Reading a Nanobody Interface, Swap by Swap

The surface in question is a shallow, mixed patch on a small bacterial protein, a DUF4258 domain-containing protein. Strands supply most of it, with help from a helix and nearby loops. Greasy side chains sit in the middle, and charged ones of both signs surround them. The binder is a nanobody, which covers this patch with its three variable loops, CDR1, CDR2 and CDR3. Every structure and every outcome below was computed from models of the interface; none was measured in a laboratory.

Target sequence: MKIKFSRHAARRAKLYGIQLSVVEQIIRETNLIIGDQEIIRHIPDMNYPVKIVVAVKNELITVITNYPLKKGT
Starting nanobody sequence: QVQLVESGGGVVQAGGSLRLSCAASGSDGIIIKMAWYRQAPGNVRRLVAAIRVLTGEINYEDSVRGRFTISRDNAENTVSLQMNSLKPEDTAIYYCNVAFYDEDEGRFLNSWGQGTQVTVSS

Co-folded model of the target and the binder:
């Protein structure tokens, strides 16, 4: 399994204080299928759950973006 | 929204070359894949070539492999299709396609160009 962050995903993670190592751990623990997918997880040190958008092909997982889902209902 | 403008189609003799270009405008989404499709008269629209933006992975339809080259310009969000050794069978309307993720809508979306005609005469 190989995980690659897009430049956009890395920039968003820095902006929002999302640790890339935590995103990687979430991805490794999640049952993913081939294709484009979304993951929503609560990260204990953050006020909001984080959405992680990935593209999965074979052994490669590309993180397209990641950002907190702030309540805006 | 991503708007697409295609150019470069026309009429060419068999064995000739054409270069198609597609400029994507709009900043609302993260582009995942840029592709060219074609539709010959009486047929369904079929993939010709695609490039996945984040990995650079390229896929070609078997019938165009070695003759067509897809490329992308990061700075201009432009995808091009260099078509060499054209055959009458390549005659079709060619469509640009962009797949993207829209963070505001929280979903995967596609945009399509209006198409450009390519006609290859014997």
């Amino acid at each position: 399994m190989k995980i690659k962050f897009s430049r956009h995903a890395a920039r968003r993670a820095k902006l929002y204080g999302i640790q890339l190592s935590v995103v990687e751990q979430i991805i490794r623990e999640t049952n993913l299928i081939i294709g484009d997918q979304e993951i929503i997880r609560h990260i204990p040190d953050m006020n909001y759950p984080v959405k992680i958008v990935v593209a999965v092909k074979n052994e490669l997982i590309t993180v397209i973006t990641n950002y907190p889902l702030k309540k805006g209902t | 929204q991503v708007q697409l403008v295609e150019s470069g189609g026309g009429v060419v003799q068999a064995g000739g070359s054409l270069r198609l270009s597609c400029a994507a405008s709009g900043s609302d989404g993260i582009i995942i894949k840029m592709a060219w499709y074609r539709q010959a008269p009486g047929n369904v629209r079929r993939l010709v070539a695609a490039i996945r933006v984040l990995t650079g992975e390229i896929n070609y339809e078997d019938s165009v492999r070695g003759r067509f080259t897809i490329s992308r310009d990061n700075a201009e969000n432009t995808v091009s299709l260099q078509m060499n050794s054209l055959k009458p069978e390549d005659t079709a309307i060619y469509y640009c396609n962009v797949a993207f993720y829209d963070e505001d809508e929280g979903r995967f979306l596609n945009s399509w160009g209006q198409g450009t005609q390519v006609t290859v005469s014997s």

Numbering runs sequentially along each chain, so it differs from standard antibody schemes.

On the target, the greasy center includes V53, T62, I64, T65 and Y67. The acids D36 and E38 lie on one side, K57 stands on a loop, and H8 and R12 project from a helix. In the starting model, the binder's I30 and I32 (CDR1) cover I64, with I30 also reaching H8 and T65. In CDR2, R52 pairs with D36, L54 rests on S6, T62 and I64, and E57 pairs with K57. In CDR3, Y101 hydrogen-bonds to E38 and K51, E103 pairs with R12, and F108 lies against D36, Q37 and V53.

Each variant below is compared with the template, meaning the best design so far. A swap joins the template only when its variant is predicted to be better. Try to guess each answer before reading it.

Trial 1. Tell me if R107G compromises predicted binding. The template is the starting design, and its R107, in CDR3, only grazes the target's E38.
Prediction: it doesn't; the variant comes out plainly better and becomes the template. G107 also does no more than graze E38, so the contacts leave the gain unexplained. What they do show is that the arginine had no firm partner to lose.

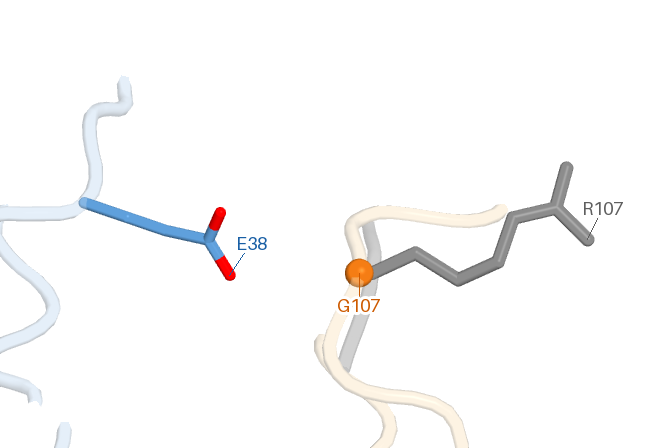
Close-up of R107G beside the target's E38, with the old side chain in gray, the new residue in orange and the target in blue. In every panel, a dashed line is a polar contact in that particular model; only those that persist from model to model count as bonds in the text.

Trial 2. If R52D, L54F and A99K were the only differences from the template, would predicted binding remain the same? In CDR2, R52 holds a salt bridge with the target's D36, while L54 rests on S6, T62 and I64. A99, in CDR3, has no steady contact.
Prediction: no, it would increase, by a plain margin, and all three swaps are carried forward. K99 now forms the salt bridge with D36 that R52 gave up, and F54 covers the same three residues as L54 did. D52 finds no steady partner. A positive charge facing D36 has been kept, though from another loop, which may be part of the gain; the trial can't divide the credit among the swaps.

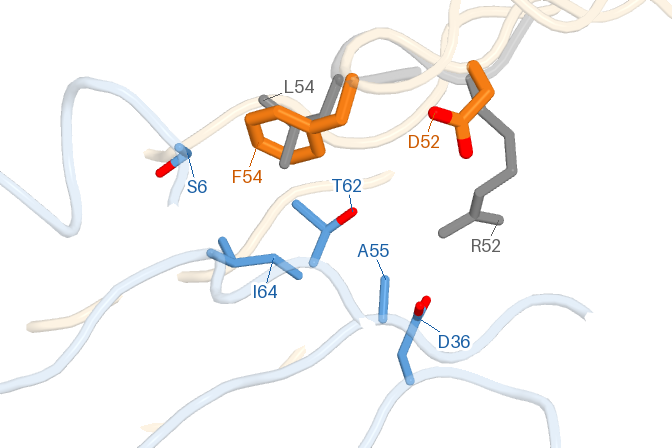
Close-up of R52D and L54F, with the target's S6, D36, A55, T62 and I64.

Trial 3. When you have a moment, I would like to know how the F108N variant compares with the template in its predicted affinity for the target. F108, in CDR3, lies against D36, Q37 and V53.
Prediction: it falls far short of the template, which stays as it was. The model no longer places the binder with any confidence, so there are no new contacts to read. A likely reason is that asparagine, smaller and polar, can't replace the broad greasy face of phenylalanine over V53.

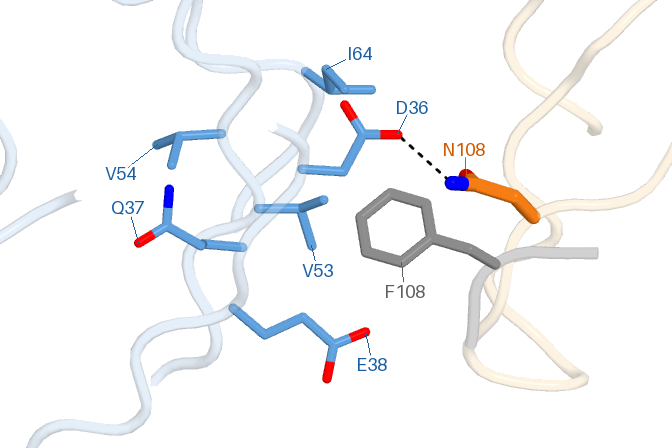
Close-up of F108N, with the target's D36, Q37, E38, V53, V54 and I64.

Trial 4. Evaluate how F54S, E57Y and E103N together affect this binder compared with the template. F54 covers S6, T62 and I64. E57 pairs with K57. E103, in CDR3, makes a salt bridge with R12, hydrogen bonds to H8 and T65, and a backbone hydrogen bond to Y67.
Prediction: the variant probably underperforms badly, and the template is unchanged. No dependable placement survives. The swaps remove one greasy side chain and two negative charges that faced basic target residues, and that combined loss is a plausible cause. Which swap matters most can't be told from this trial.

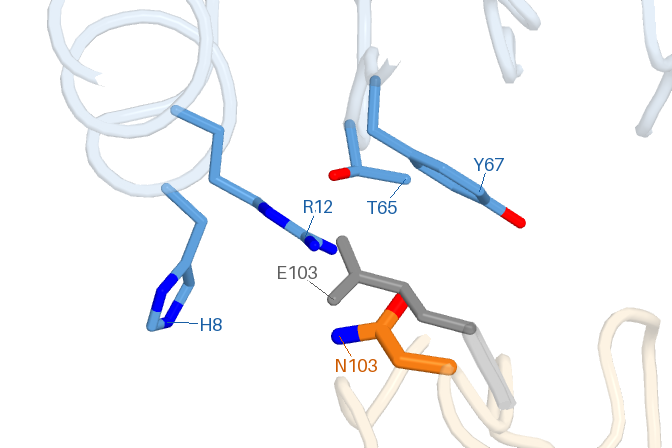
Close-up of E103N, with the target's H8, R12, T65 and Y67.

Trial 5. Tell me if I30F, E57S and Y101N, made together, compromise predicted binding. I30 touches H8, I64 and T65, and E57 pairs with K57. Y101 hydrogen-bonds to E38, K51 and Y67 while lying against E38, V53, T65 and Y67.
Prediction: yes, severely, and the template stands. This time the model does show an interface. F30 keeps only H8, S57 keeps a hydrogen bond to K57 but no charge, and N101 keeps its hydrogen bonds to E38 and K51 but loses all its packing. I32, G107 and F108 each pick up a contact, while F54 and E103 lose some. The likeliest reading is that the new polar contacts don't repay the lost greasy cover, though the three swaps can't be separated.

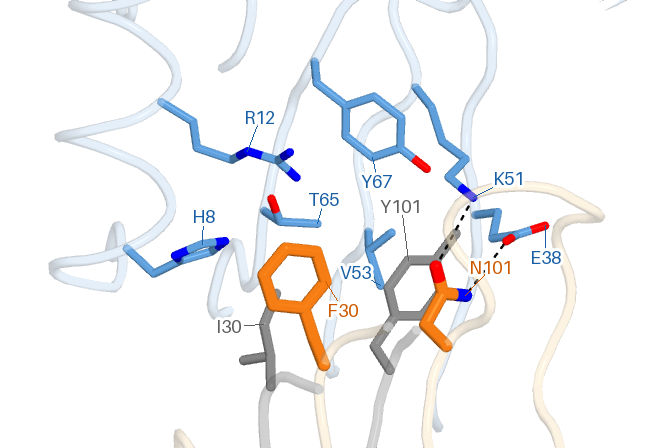
Close-up of Y101N and I30F, with the target's H8, R12, E38, K51, V53, T65 and Y67.

Trial 6. If F54L were the only difference from the template, would predicted binding remain the same? F54 rests on S6, T62 and I64.
Prediction: yes, it would stay about the same, so the template keeps F54. L54 still covers T62 and I64. It gives up S6, and its backbone gains a hydrogen bond to the target's K4. Both side chains are greasy, which probably explains why either one serves here.

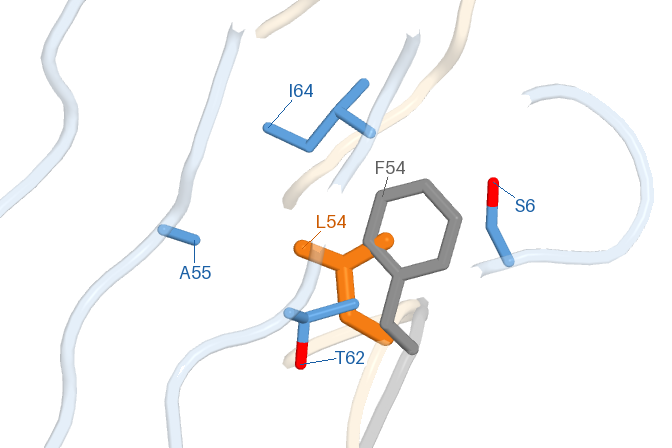
Close-up of F54L, with the target's S6, A55, T62 and I64.

Trial 7. When you have a moment, I would like to know how a variant with I32L, E103K and G106T compares with the template in its predicted affinity. I32, in CDR1, touches I64. E103 pairs with R12 and hydrogen-bonds to H8 and T65. G106, in CDR3, lightly brushes E38, K51 and Y67.
Prediction: it falls far short, and the template is kept. The model offers no trustworthy placement. E103K is a reasonable suspect, since it puts a positive charge where a negative one faced R12, but the other two swaps were never tested apart from it.

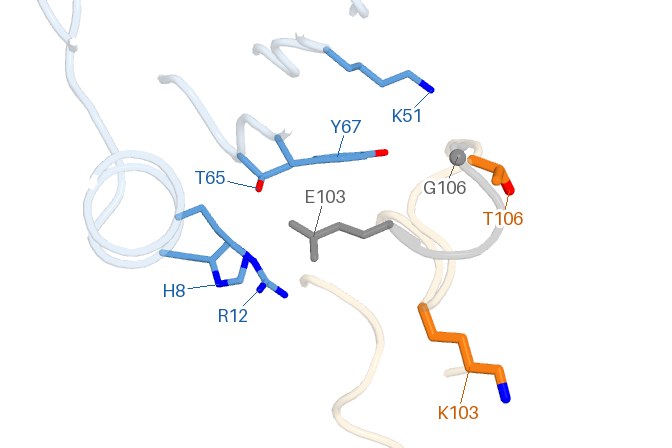
Close-up of E103K and G106T, with the variant laid onto the earlier design's pose and the target's H8, R12, K51, T65 and Y67 shown.

Trial 8. Evaluate how I32L, F54L and F108I together affect this binder compared with the template. I32 touches I64; F54 covers S6, T62 and I64; F108 lies against D36, Q37 and V53.
Prediction: the variant probably underperforms by a wide margin, and nothing is carried forward. Again the placement is lost. F54L alone left the prediction about level in Trial 6, so the damage more likely comes from I32L, F108I or the combination. All three replacements are greasy, which suggests that shape as well as greasiness counts on this patch.

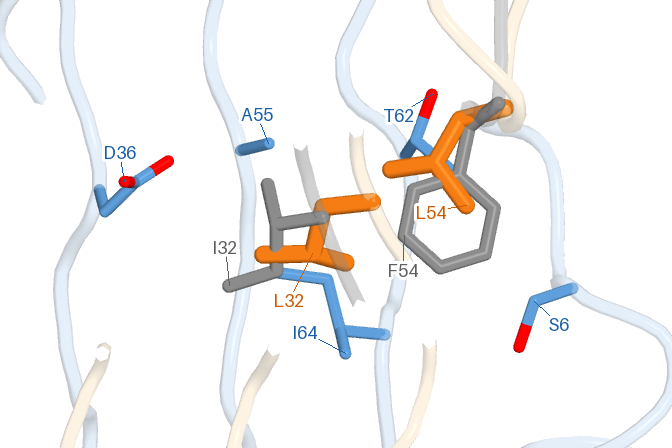
Close-up of F54L and I32L, with the target's S6, D36, A55, T62 and I64.

Trial 9. Tell me if T55D compromises predicted binding. T55, in CDR2, just brushes the target's L60.
Prediction: it doesn't; it strengthens it plainly, and D55 enters the template. The new aspartate forms a salt bridge with K57, a lysine that E57 already engages. K99 also settles against D36. The probable reason is simple charge attraction, with a second acid now facing a basic residue.

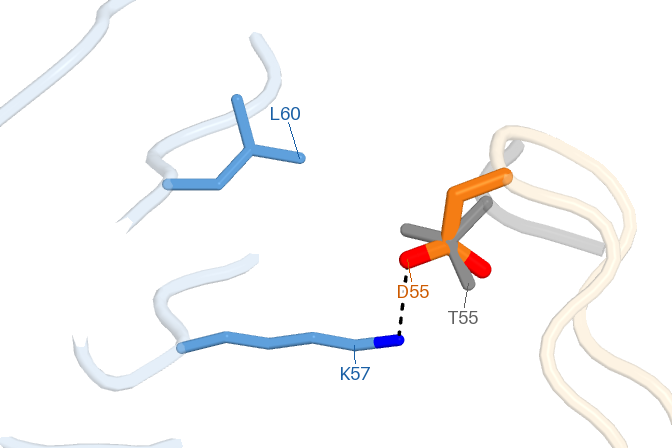
Close-up of T55D, with the target's K57 and L60.

Trial 10. If I30V were the only difference from the template, would predicted binding remain the same? I30 touches H8, I64 and T65.
Prediction: yes, it would be about the same, and the template keeps I30. V30 still covers H8 and I64 but no longer reaches T65, and K99 loses its packing against D36. Valine is only slightly smaller and just as greasy, which probably accounts for the small effect.

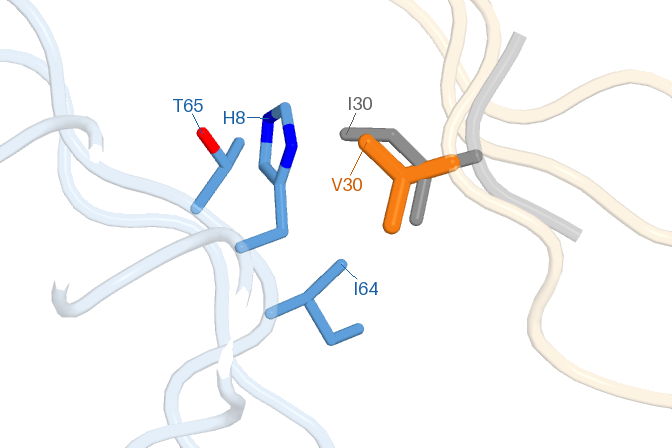
Close-up of I30V, with the target's H8, I64 and T65.

Trial 11. When you have a moment, I would like to know how a variant with K33R, E57D and F100Y compares with the template in its predicted affinity. K33, in CDR1, and F100, in CDR3, have no steady target contact. E57 pairs with K57.
Prediction: it plainly outperforms the template and replaces it, with all three swaps carried forward. R33 now makes a salt bridge with D36, joining K99 there. D57 keeps the pairing with K57, and Y100 still touches nothing steadily. The added salt bridge is the clearest change and a likely contributor, but the swaps weren't separated.

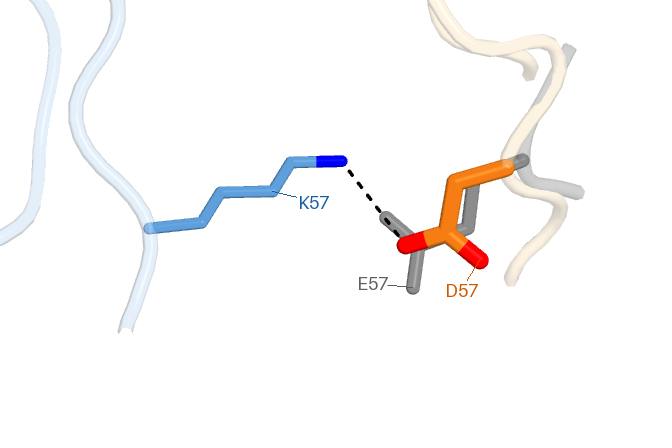
Close-up of E57D, with the target's K57.

Trial 12. Evaluate how F108L affects this binder compared with the template. F108 now lies against D36, Q37, E38 and V53.
Prediction: the variant probably underperforms, plainly though not drastically, and F108 stays. L108 touches only D36, and E103 loses its backbone hydrogen bond to Y67. Leucine is greasy but lacks the flat ring of phenylalanine, so it probably covers too little of this area.

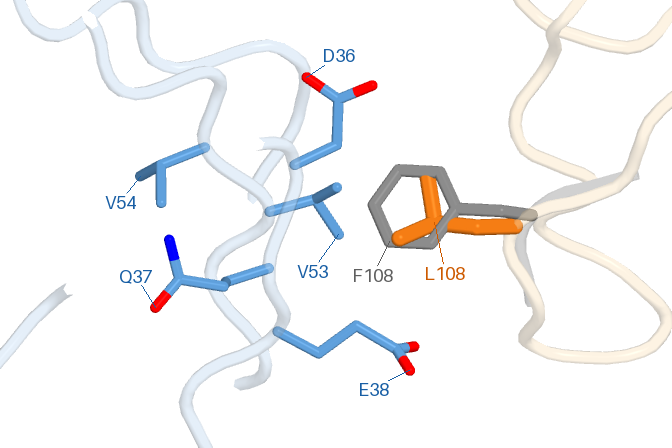
Close-up of F108L, with the target's D36, Q37, E38, V53 and V54.

Trial 13. Tell me if I30V, I32P and F108G, made together, compromise predicted binding. I30 touches H8, I64 and T65; I32 touches I64; F108 covers D36, Q37, E38 and V53.
Prediction: yes, very heavily, and the template is unchanged. No reliable placement remains. I30V was nearly neutral by itself in Trial 10, so suspicion falls on I32P, F108G or the combination. Glycine has no side chain with which to cover V53, which is probably part of the trouble.

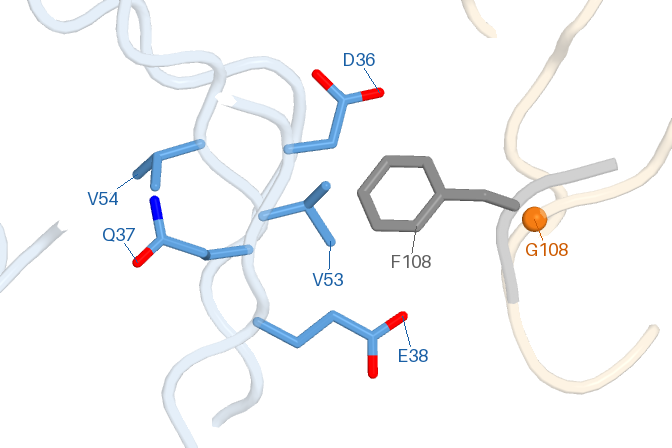
Close-up of F108G, with the target's D36, Q37, E38, V53 and V54.

Trial 14. If Y101F, G107Q and F108H were the only differences from the template, would predicted binding remain the same? Y101 hydrogen-bonds to E38, K51 and Y67 and packs against E38, V53, T65 and Y67. G107 grazes E38, and F108 covers D36, Q37, E38 and V53.
Prediction: no, it would decrease, by a plain margin, and the template holds. F101 keeps all the packing but loses every hydrogen bond, as expected without tyrosine's hydroxyl. Q107 still only grazes E38. H108 gains a hydrogen bond to E38 but leaves Q37 and V53, and E103 loses its backbone bond to Y67. The loss can't be assigned to one swap.

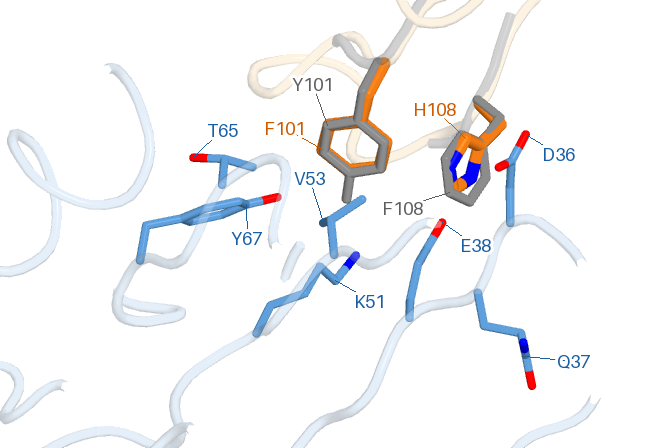
Close-up of Y101F and F108H, with the target's D36, Q37, E38, K51, V53, T65 and Y67.

Trial 15. When you have a moment, I would like to know how the F54W variant compares with the template in its predicted affinity. F54 rests on S6, T62 and I64.
Prediction: it falls plainly short, and F54 remains. W54 touches A55, K57 and T62 but leaves S6 and I64. Tryptophan is larger than phenylalanine, and its bulk probably doesn't fit the same spot.

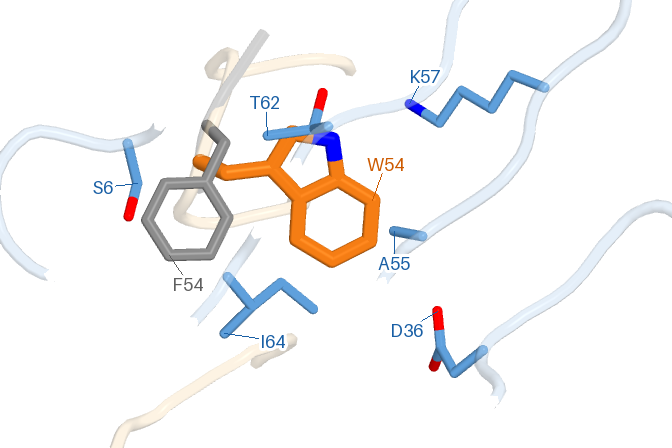
Close-up of F54W, with the target's S6, D36, A55, K57, T62 and I64.

Trial 16. Evaluate how D52Y affects this binder compared with the template. D52, idle when it first appeared, now makes a salt bridge with K57.
Prediction: the variant probably underperforms, by a plain margin, so D52 stays. Y52 merely brushes K57. D55 and D57 pack against that lysine more closely, but R33 loses its salt bridge with D36 and E103 its backbone bond to Y67. Losing a negative charge beside K57 is the likely root of the drop.

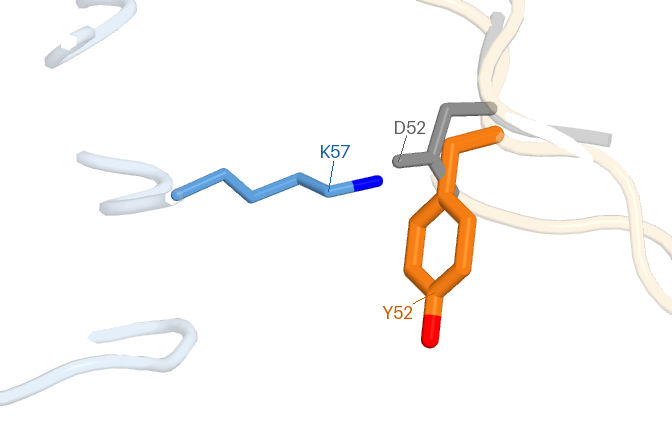
Close-up of D52Y, with the target's K57.

Trial 17. Tell me if Y101V compromises predicted binding. Y101 hydrogen-bonds to E38, K51 and Y67 and lies against E38, V53, T65 and Y67.
Prediction: yes, by a large margin, and the template keeps Y101. V101 barely meets V53. G107 gains a backbone hydrogen bond to E38, while I30 loses I64. Valine has neither the ring nor the hydroxyl, so both kinds of contact probably go at once.

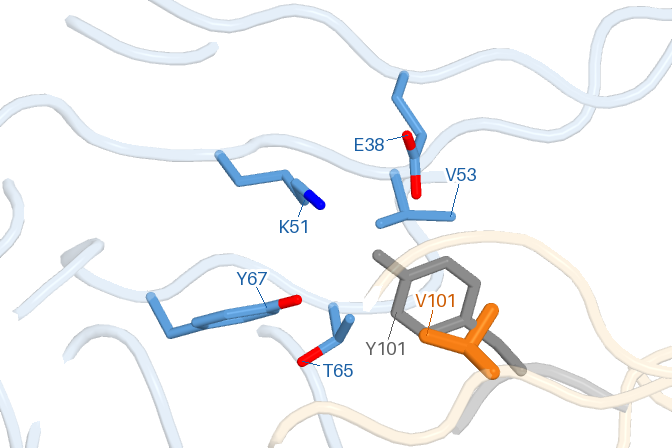
Close-up of Y101V, with the target's E38, K51, V53, T65 and Y67.

Trial 18. If D52N were the only difference from the template, would predicted binding remain the same? D52 makes a salt bridge with K57.
Prediction: no, it would decrease plainly, and D52 is retained. N52 has no steady target contact. Asparagine is close to aspartate in size but carries no charge, so the charge itself is probably what counts.

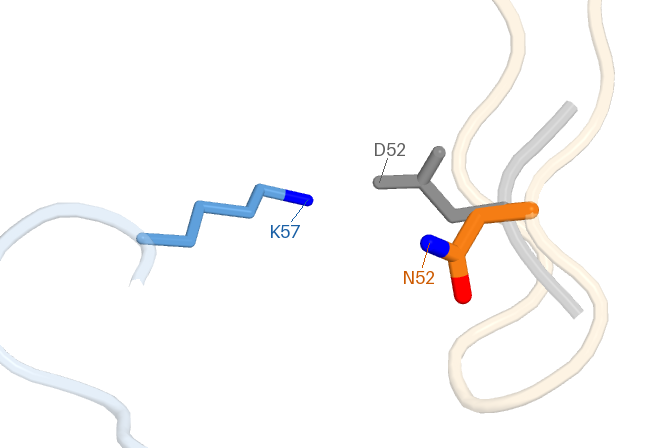
Close-up of D52N, with the target's K57.

The best design overall is the template set in Trial 11. It carries K33R, R52D, L54F, T55D, E57D, A99K, F100Y and R107G, and it is predicted to be far better than the starting nanobody.

Best design sequence: QVQLVESGGGVVQAGGSLRLSCAASGSDGIIIRMAWYRQAPGNVRRLVAAIDVFDGDINYEDSVRGRFTISRDNAENTVSLQMNSLKPEDTAIYYCNVKYYDEDEGGFLNSWGQGTQVTVSS

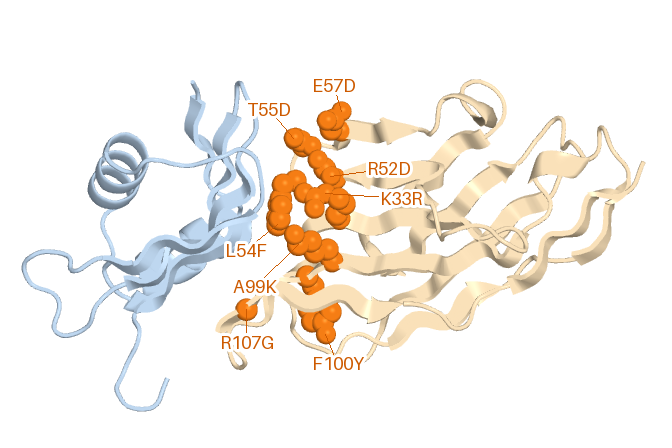
The whole final complex, target in pale blue and binder in pale orange, with the side chains that differ from the start as orange spheres.

What this target wants from a binder

The predictions favor a greasy, partly aromatic center ringed by matched charges. Position 101 wants tyrosine: valine alone cost a great deal, and the asparagine and phenylalanine variants also lost, though in company. Position 108 wants phenylalanine, since asparagine and leucine each failed alone, and no variant with isoleucine, glycine or histidine there did well. Position 54 accepts phenylalanine or leucine but not the bulk of tryptophan. Position 30 accepts isoleucine or valine. Isoleucine at 32 is best left alone, although its replacements were only tested alongside other swaps.

Around that center, charge should answer charge. K57 on the target favors acids at 52, 55 and 57; the evidence is firmest for 52 and 55, where single swaps were tested. D36 favors a positive charge, supplied here by R33 and K99, though both arrived with other swaps. E103 faces R12 and H8, and both variants that replaced it collapsed, again in company. At 107, glycine is preferred to arginine for reasons the contacts don't show.

What to avoid, on these predictions, is trimming the aromatic side chains at 101 and 108, removing the acid at 52, or trading broad greasy cover for a few polar contacts.